Substitutions in a nanobody against a VOC domain-containing protein

The target is a VOC domain-containing protein from Gammaproteobacteria.

Target sequence: MFSLDSIVLYVEDVQRSMAFYAKAFNCEPKLLSPTFAALDFASNVKITLKQTDALTPASTVKGGGTELSIPVTDKEMLDSLFDKWSQQGVEFAQEREESVYGINFVAIDPDGHRIRIFS

Starting nanobody, numbered sequentially along the chain: EVQLVESGGGLVRAGGSLRLSCAASLRTSSGMSVEMGWFRQDPGKEREFVAAITWKRGVTSYPDSVKGRFTISKDNARNAVYLQMNNLKPEDTAVYYCAVFLQSGYGSNVEVYWGQGTQVTVSS

Computed backbone of the complex, before any changes:
Amino acid sequence: MFSLDSIVLYVEDVQRSMAFYAKAFNCEPKLLSPTFAALDFASNVKITLKQTDALTPASTVKGGGTELSIPVTDKEMLDSLFDKWSQQGVEFAQEREESVYGINFVAIDPDGHRIRIFS
Amino acid sequence: EVQLVESGGGLVRAGGSLRLSCAASLRTSSGMSVEMGWFRQDPGKEREFVAAITWKRGVTSYPDSVKGRFTISKDNARNAVYLQMNNLKPEDTAVYYCAVFLQSGYGSNVEVYWGQGTQVTVSS
């Protein structure tokens, strides 16, 4: 059994992504270096942002191939988040619907990383 | 154990240019990621990011407020970075700090070292 220390999201522009997550999750991202930031909205895993072209070793793979799957307490919280993110102009890959995840929707961050909220 | 020496600050008229230099006493292991850059600070405000460059591959970063006007460059042989500041505006007036960011992993602490600062004053 392994302990996961962190997930690194590849992003084109760290400042842009910090602003997106700060607004969407009402959190305070921390800039650790000009190309690297930490997000503070998840309690059980460290989620970080790294500028894609500043990765070591270098990567030819861009961000966007990741999904964060986040359960919320109930449908009321899910509806509230959907309404909030819609008003903020967040792009969605899937609006609210019922599926094997229960009621859920899928948002897209500036680099195409997916955020699934489900109840 | 990293020492940074800035130079090149001063007084300049709006529209003018200055070139800041920062020399680092830096030893890096092959496993470390190194970034160097410039931040600026007005009295009573937080430090604002200005420019950075990755040491190995030379990838640069700038905020929108200075894009197209400021250029960061490096000289690996001299362990130095330079900030060319063109078309200076009164709002660019600040103390400019050189910084080095050392990182050995993405989930680990980033060590940050700051220079003493050099004053840049842009008059109308």
């Amino acid at each position: 059994m392994f302990s996961l220390d962190s997930i690194v999201l590849y992003v084109e522009d760290v400042q842009r992504s910090m602003a997106f997550y700060a607004k969407a999750f009402n959190c305070e991202p921390k800039l650790l270096s000009p190309t690297f930031a930490a997000l503070d909205f998840a309690s059980n895993v460290k989620i970080t942002l790294k500028q894609t072209d500043a990765l070591t070793p270098a990567s030819t793979v861009k961000g966007g191939g990741t999904e964060l799957s986040i359960p919320v307490t109930d449908k009321e919280m899910l509806d509230s988040l959907f309404d909030k993110w819609s008003q903020q102009g967040v792009e969605f890959a899937q609006e609210r619907e019922e599926s094997v995840y229960g009621i859920n929707f899928v948002a897209i961050d500036p680099d195409g990383h997916r955020i699934r909220i489900f109840s | 154990e990293v020492q940074l020496v800035e130079s090149g600050g001063g007084l300049v008229r709006a529209g003018g240019s200055l070139r800041l230099s920062c020399a680092a006493s830096l030893r890096t292991s092959s496993g470390m990621s190194v970034e160097m850059g410039w931040f600026r600070q007005d009295p009573g405000k937080e430090r604002e990011f200005v420019a950075a460059i990755t040491w190995k591959r030379g990838v640069t970063s700038y905020p929108d407020s200075v894009k197209g006007r400021f250029t960061i460059s490096k000289d690996n042989a001299r362990n130095a970075v330079y900030l060319q500041m063109n078309n200076l505006k009164p709002e660019d007036t600040a103390v400019y700090y050189c910084a080095v960011f050392l990182q050995s992993g993405y989930g680990s602490n980033v060590e940050v070292y700051w220079g003493q600062g050099t004053q840049v004053t842009v008059s109308s």

All structures and outcomes described here are computed predictions, not laboratory measurements.

The first variant, F101I+Y106L+V112I, alters the nanobody's CDR3. F101 rests against target S33 and P34, V112 grazes target L32, and Y106 has no lasting contact. Predicted binding is greatly reduced, and the model cannot place the nanobody reliably. Isoleucine may be a poor substitute for an aromatic ring lying against proline, although the other substitutions could contribute. The starting design remains the parent sequence.

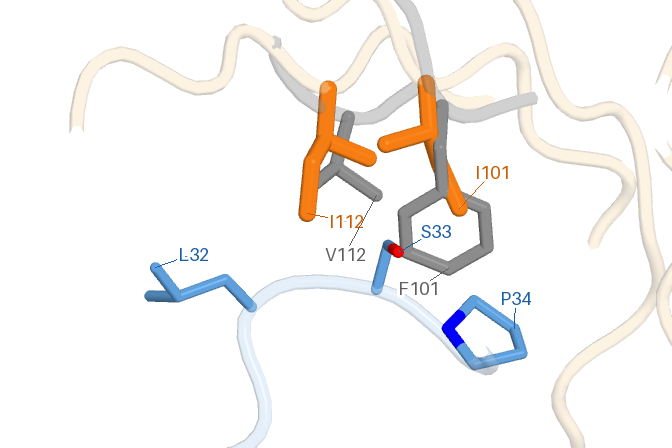
F101I and V112I near target L32, S33 and P34, with old side chains gray, new ones orange and target residues blue. The close-ups each come from a single predicted structure, whose polar contacts are dashed; the text goes by what most predictions agree on, which may be fewer bonds.

M36I replaces a CDR1 methionine that makes no persistent contact with the target. Predicted binding is improved, and this variant becomes the parent sequence. The isoleucine makes no such contact either, so any benefit is presumably indirect. A stiffer, branched side chain might steady the neighboring E35, which does reach the target.

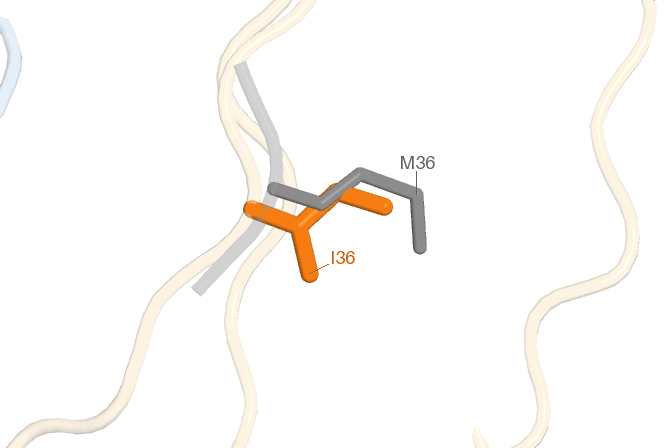
M36I, with no target residue close enough to be drawn.

Q103N shortens a CDR3 side chain that has no regular partner on the target. Predicted binding is unchanged. The asparagine brushes target F36, apparently too lightly to matter, and the parent sequence keeps Q103.

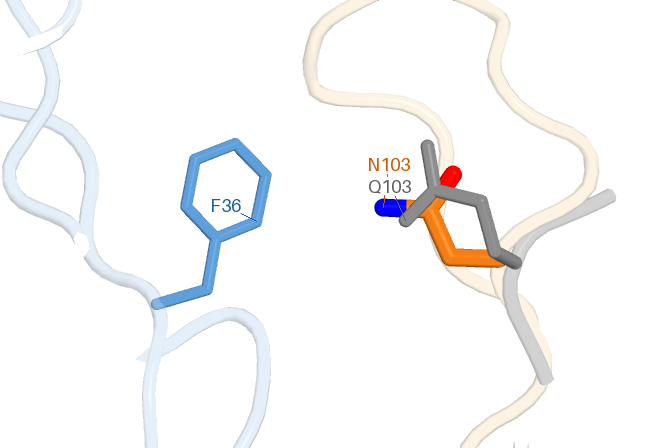
Q103N beside target F36.

E35N+V59Q+S61T changes CDR1 and CDR2 together. Nanobody E35 forms hydrogen bonds with target S33 and T35 and a salt bridge with target K50, while V59 lies against target D53 and S61 hydrogen-bonds to target Q51. The variant is a far poorer predicted binder and is dropped. Q59 and T61 preserve their predecessors' contacts. N35 touches target P34 and still bonds to T35, but loses the links to S33 and K50. Exchanging a carboxylate for a shorter, neutral amide is the likeliest cause, though it is not tested alone.

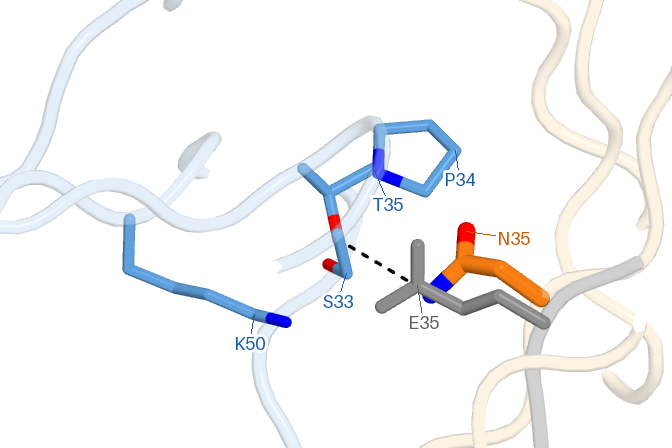
E35N among target S33, P34, T35 and K50.

S30P puts proline in place of a CDR1 serine that does not engage the target. Predicted binding stays about the same. The proline also stays clear, and its restriction of the backbone brings no evident advantage, so S30 is retained.

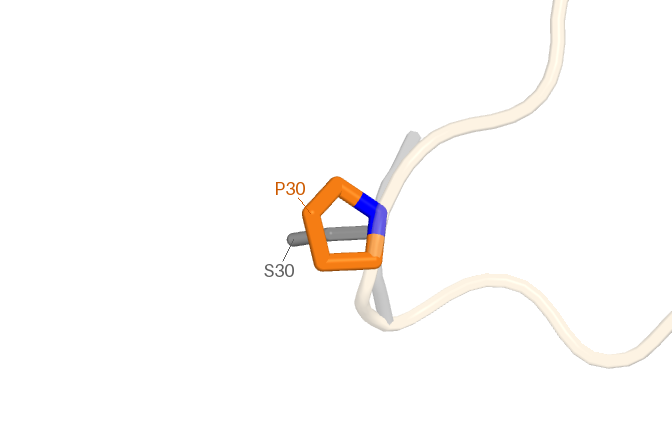
S30P, with no target residue near enough to appear.

In S33Q+S61T+G105S, the nanobody's original S33 only skims target T56, S61 bonds to target Q51, and G105 has no stable contact. This is a better predicted binder, and all three substitutions enter the parent sequence. Q33 lies against target T56 and hydrogen-bonds to it, T61 maintains the bond to Q51, and S105 remains out of contact. Glutamine's longer reach is a plausible explanation, but the credit cannot be divided among the three.

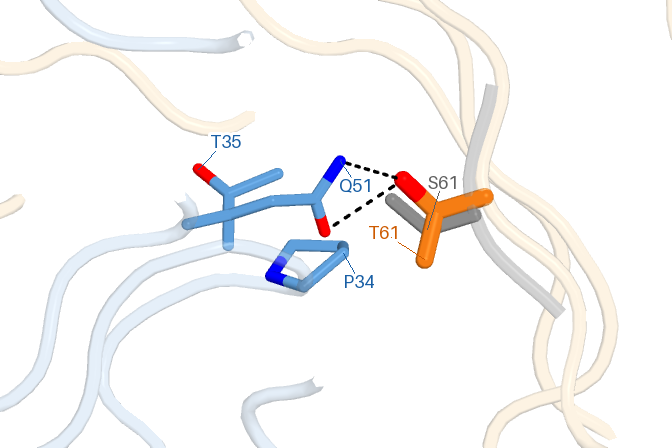
S61T with target P34, T35 and Q51.

T54I replaces a CDR2 threonine that lightly touches target A54. Predicted binding is essentially unchanged, and the substitution is not kept. The isoleucine settles against target T35 and A54, but nanobody V59 loses contact with target D53, and nanobody D64 comes near the like-charged target D13. These changes may offset the added packing.

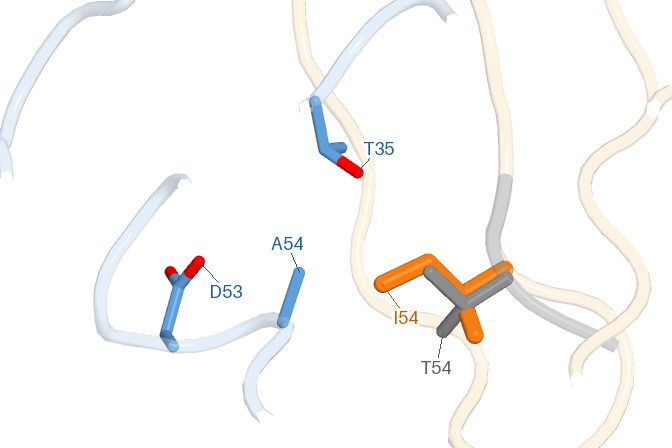
T54I near target T35, D53 and A54.

E35L+R57L+T61Y replaces three polar residues. E35 bonds to target S33, T35 and K50, and T61 to target Q51. R57, in CDR2, hydrogen-bonds to the backbone of target D53 and L55 and leans on A58. Predicted binding falls sharply, with no dependable binding arrangement, and the parent sequence stands. Leucine side chains can form neither hydrogen bonds nor salt bridges, and tyrosine is much bulkier than threonine, so any of the three could be responsible.

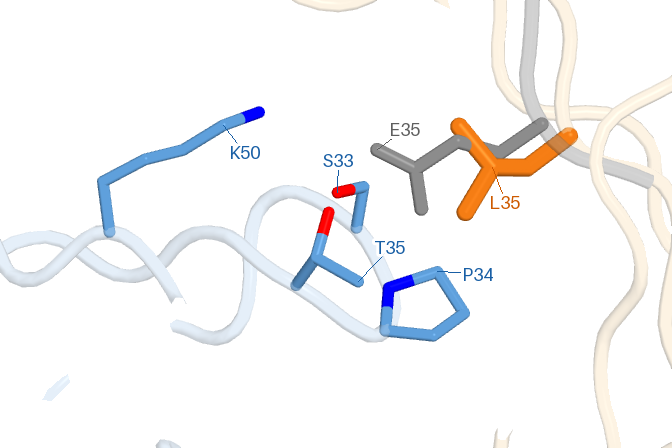
E35L with target S33, P34, T35 and K50.

S108W enlarges a CDR3 serine that contacts target F36 and hydrogen-bonds to target K46. Predicted binding is unchanged. The tryptophan spreads over target S6, L32, F36, K46 and T48 and bonds to D5, but the serine's bond to K46 disappears, as does one between nanobody Q103 and target K50. The broader contact may merely compensate for those losses, and S108 stays.

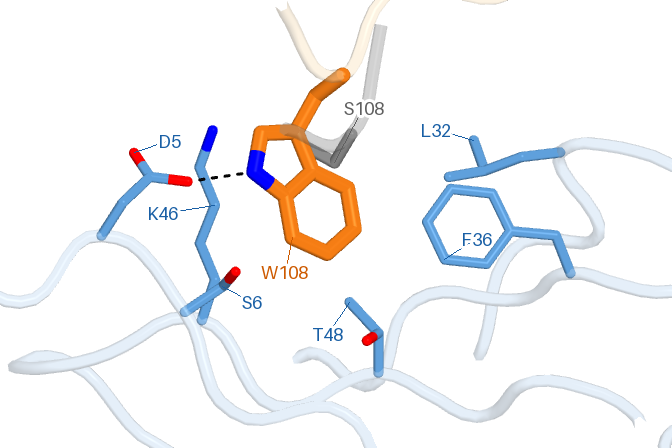
S108W amid target D5, S6, L32, F36, K46 and T48.

S108D+V112T changes the same serine, along with the valine that grazes target L32. Predicted binding is improved, and both substitutions are carried forward. D108 forms a salt bridge with target K46, while T112 touches L32 as faintly as valine did. The gain comes even though nanobody Q103 loses its packing against target F36 and its bond to K50. The new charge pair is the probable reason, although an effect of V112T cannot be excluded.

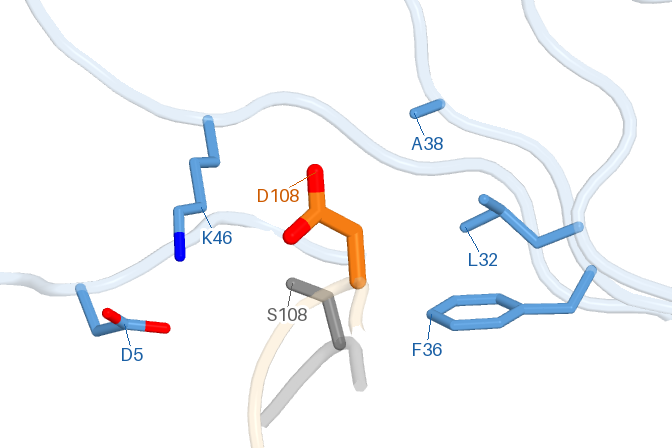
S108D with target D5, L32, F36, A38 and K46.

S104P+Y106W+E111D alters three CDR3 residues, none in sustained contact with the target. The result is a poorer predicted binder and is set aside. The new residues make no lasting contacts either, and nanobody D108 even gains one with target F36, so the contacts do not explain the decline. A change in the loop's preferred shape is one possibility.

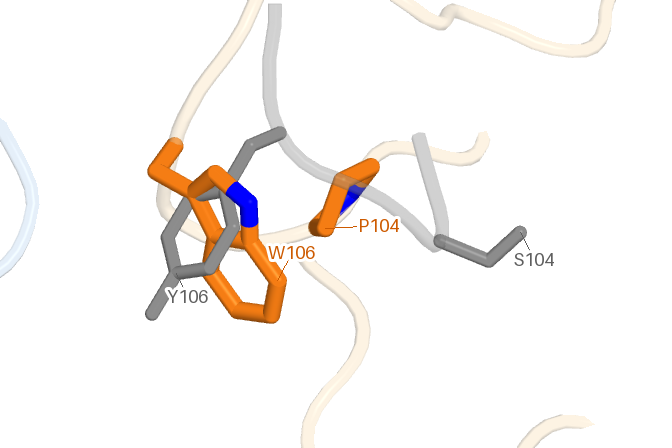
Y106W and S104P, with no target residue close enough to be shown.

E35L+D108G replaces the acidic residues paired with target K50 and K46, respectively. Predicted binding is reduced, and the parent sequence is retained. L35 sits against target P34 and T35 without glutamate's hydrogen bonds, and G108 only brushes target L32, F36 and T48. Both salt bridges are gone. New contacts elsewhere, including a bond from nanobody Q33 to the backbone of target A54, apparently fail to make up the difference.

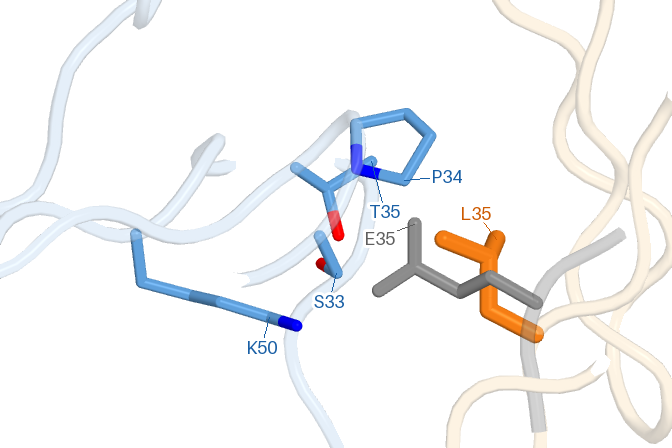
E35L beside target S33, P34, T35 and K50.

E35N+F101L+G107L changes the glutamate bonded to target S33, T35 and K50, the phenylalanine resting on target S33 and P34, and a CDR3 glycine that skims target D5 and F36. Predicted binding is greatly reduced, and the variant, which has no reliably modelled position on the target, is discarded. Disturbing both residues that meet the target's S33 to T35 stretch may be enough, though replacing glycine could also strain CDR3.

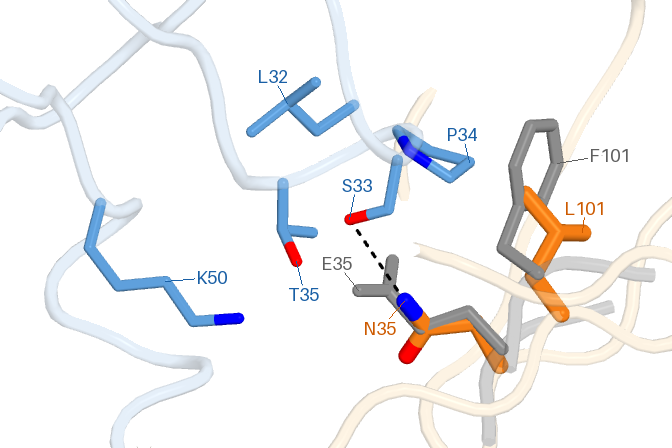
E35N and F101L with target L32, S33, P34, T35 and K50.

In R57Y+G107R+T112L, the original arginine bonds to the backbone of target D53 and L55, G107 lightly touches target D5 and F36, and T112 grazes target L32. This is a much poorer predicted binder and is not adopted. The nanobody shifts on the target: Y57 only skims target L55, T56 and A58, and L112 loses contact. R107 forms a salt bridge with target D5, but it also lies against K46, and the bridge from nanobody D108 to that lysine breaks. The new ion pair probably cannot repay the loss of both this bridge and the R57 backbone bonds.

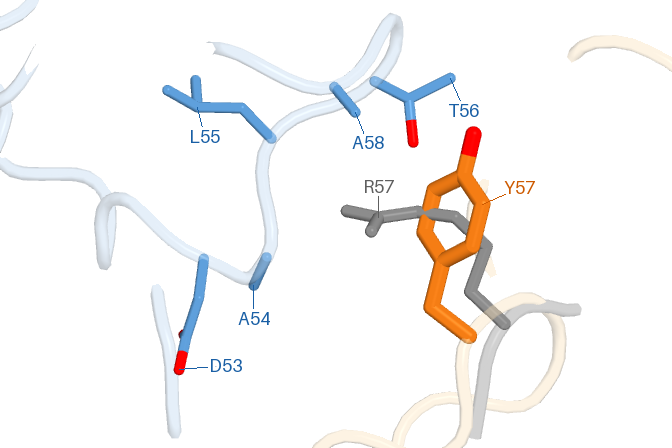
R57Y along target D53, A54, L55, T56 and A58.

Q103N is now made in a parent sequence where Q103 just touches target F36. Predicted binding is reduced, so glutamine stays. N103 touches F36 just as lightly, and nanobody Q33 gains packing against target T56, leaving the decline unexplained by contacts. Since the same substitution was neutral earlier, its effect seems to depend on the surrounding sequence.

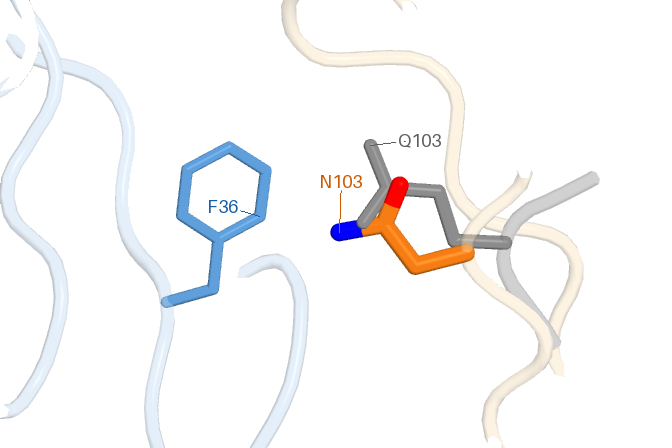
Q103N next to target F36.

The best design carries S33Q+M36I+S61T+G105S+S108D+V112T. It is a far better predicted binder than the starting nanobody, and its interface is modelled with confidence.

Final sequence: EVQLVESGGGLVRAGGSLRLSCAASLRTSSGMQVEIGWFRQDPGKEREFVAAITWKRGVTTYPDSVKGRFTISKDNARNAVYLQMNNLKPEDTAVYYCAVFLQSSYGDNVETYWGQGTQVTVSS

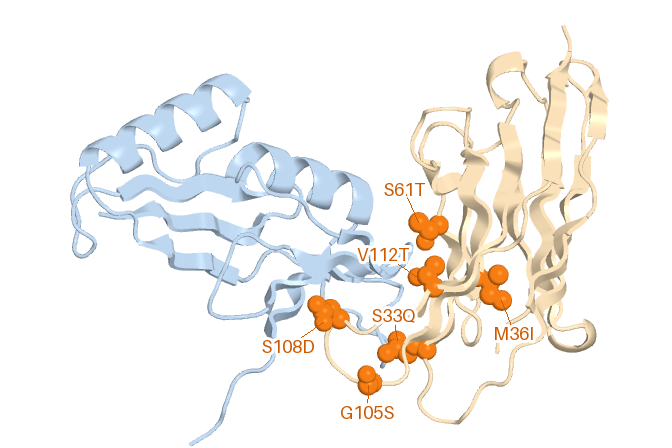
The final complex, with the target pale blue, the nanobody pale orange and the side chains that differ from the start as orange spheres.

Against this target, the predictions favor acidic side chains facing its lysines: nanobody E35 pairs with target K50 while bonding to S33 and T35, and nanobody D108 pairs with target K46. They also favor an arginine at nanobody position 57 to bond to the backbone of target D53 and L55, and a small hydroxyl-bearing residue at position 61 for target Q51. Nonpolar contacts complete the interface, with nanobody F49, A52 and F101 around target P34, V59 against target D53, and V110 against target L32 and F36. Isoleucine is preferred to methionine at nanobody position 36, despite making no lasting contact.

The predictions argue against neutral replacements for E35 and against replacing R57 or F101, although these were only ever changed alongside other substitutions. Added hydrophobic contact at nanobody positions 54 and 108 brings no predicted gain, and CDR3 residues with little or no target contact cannot be assumed free to vary.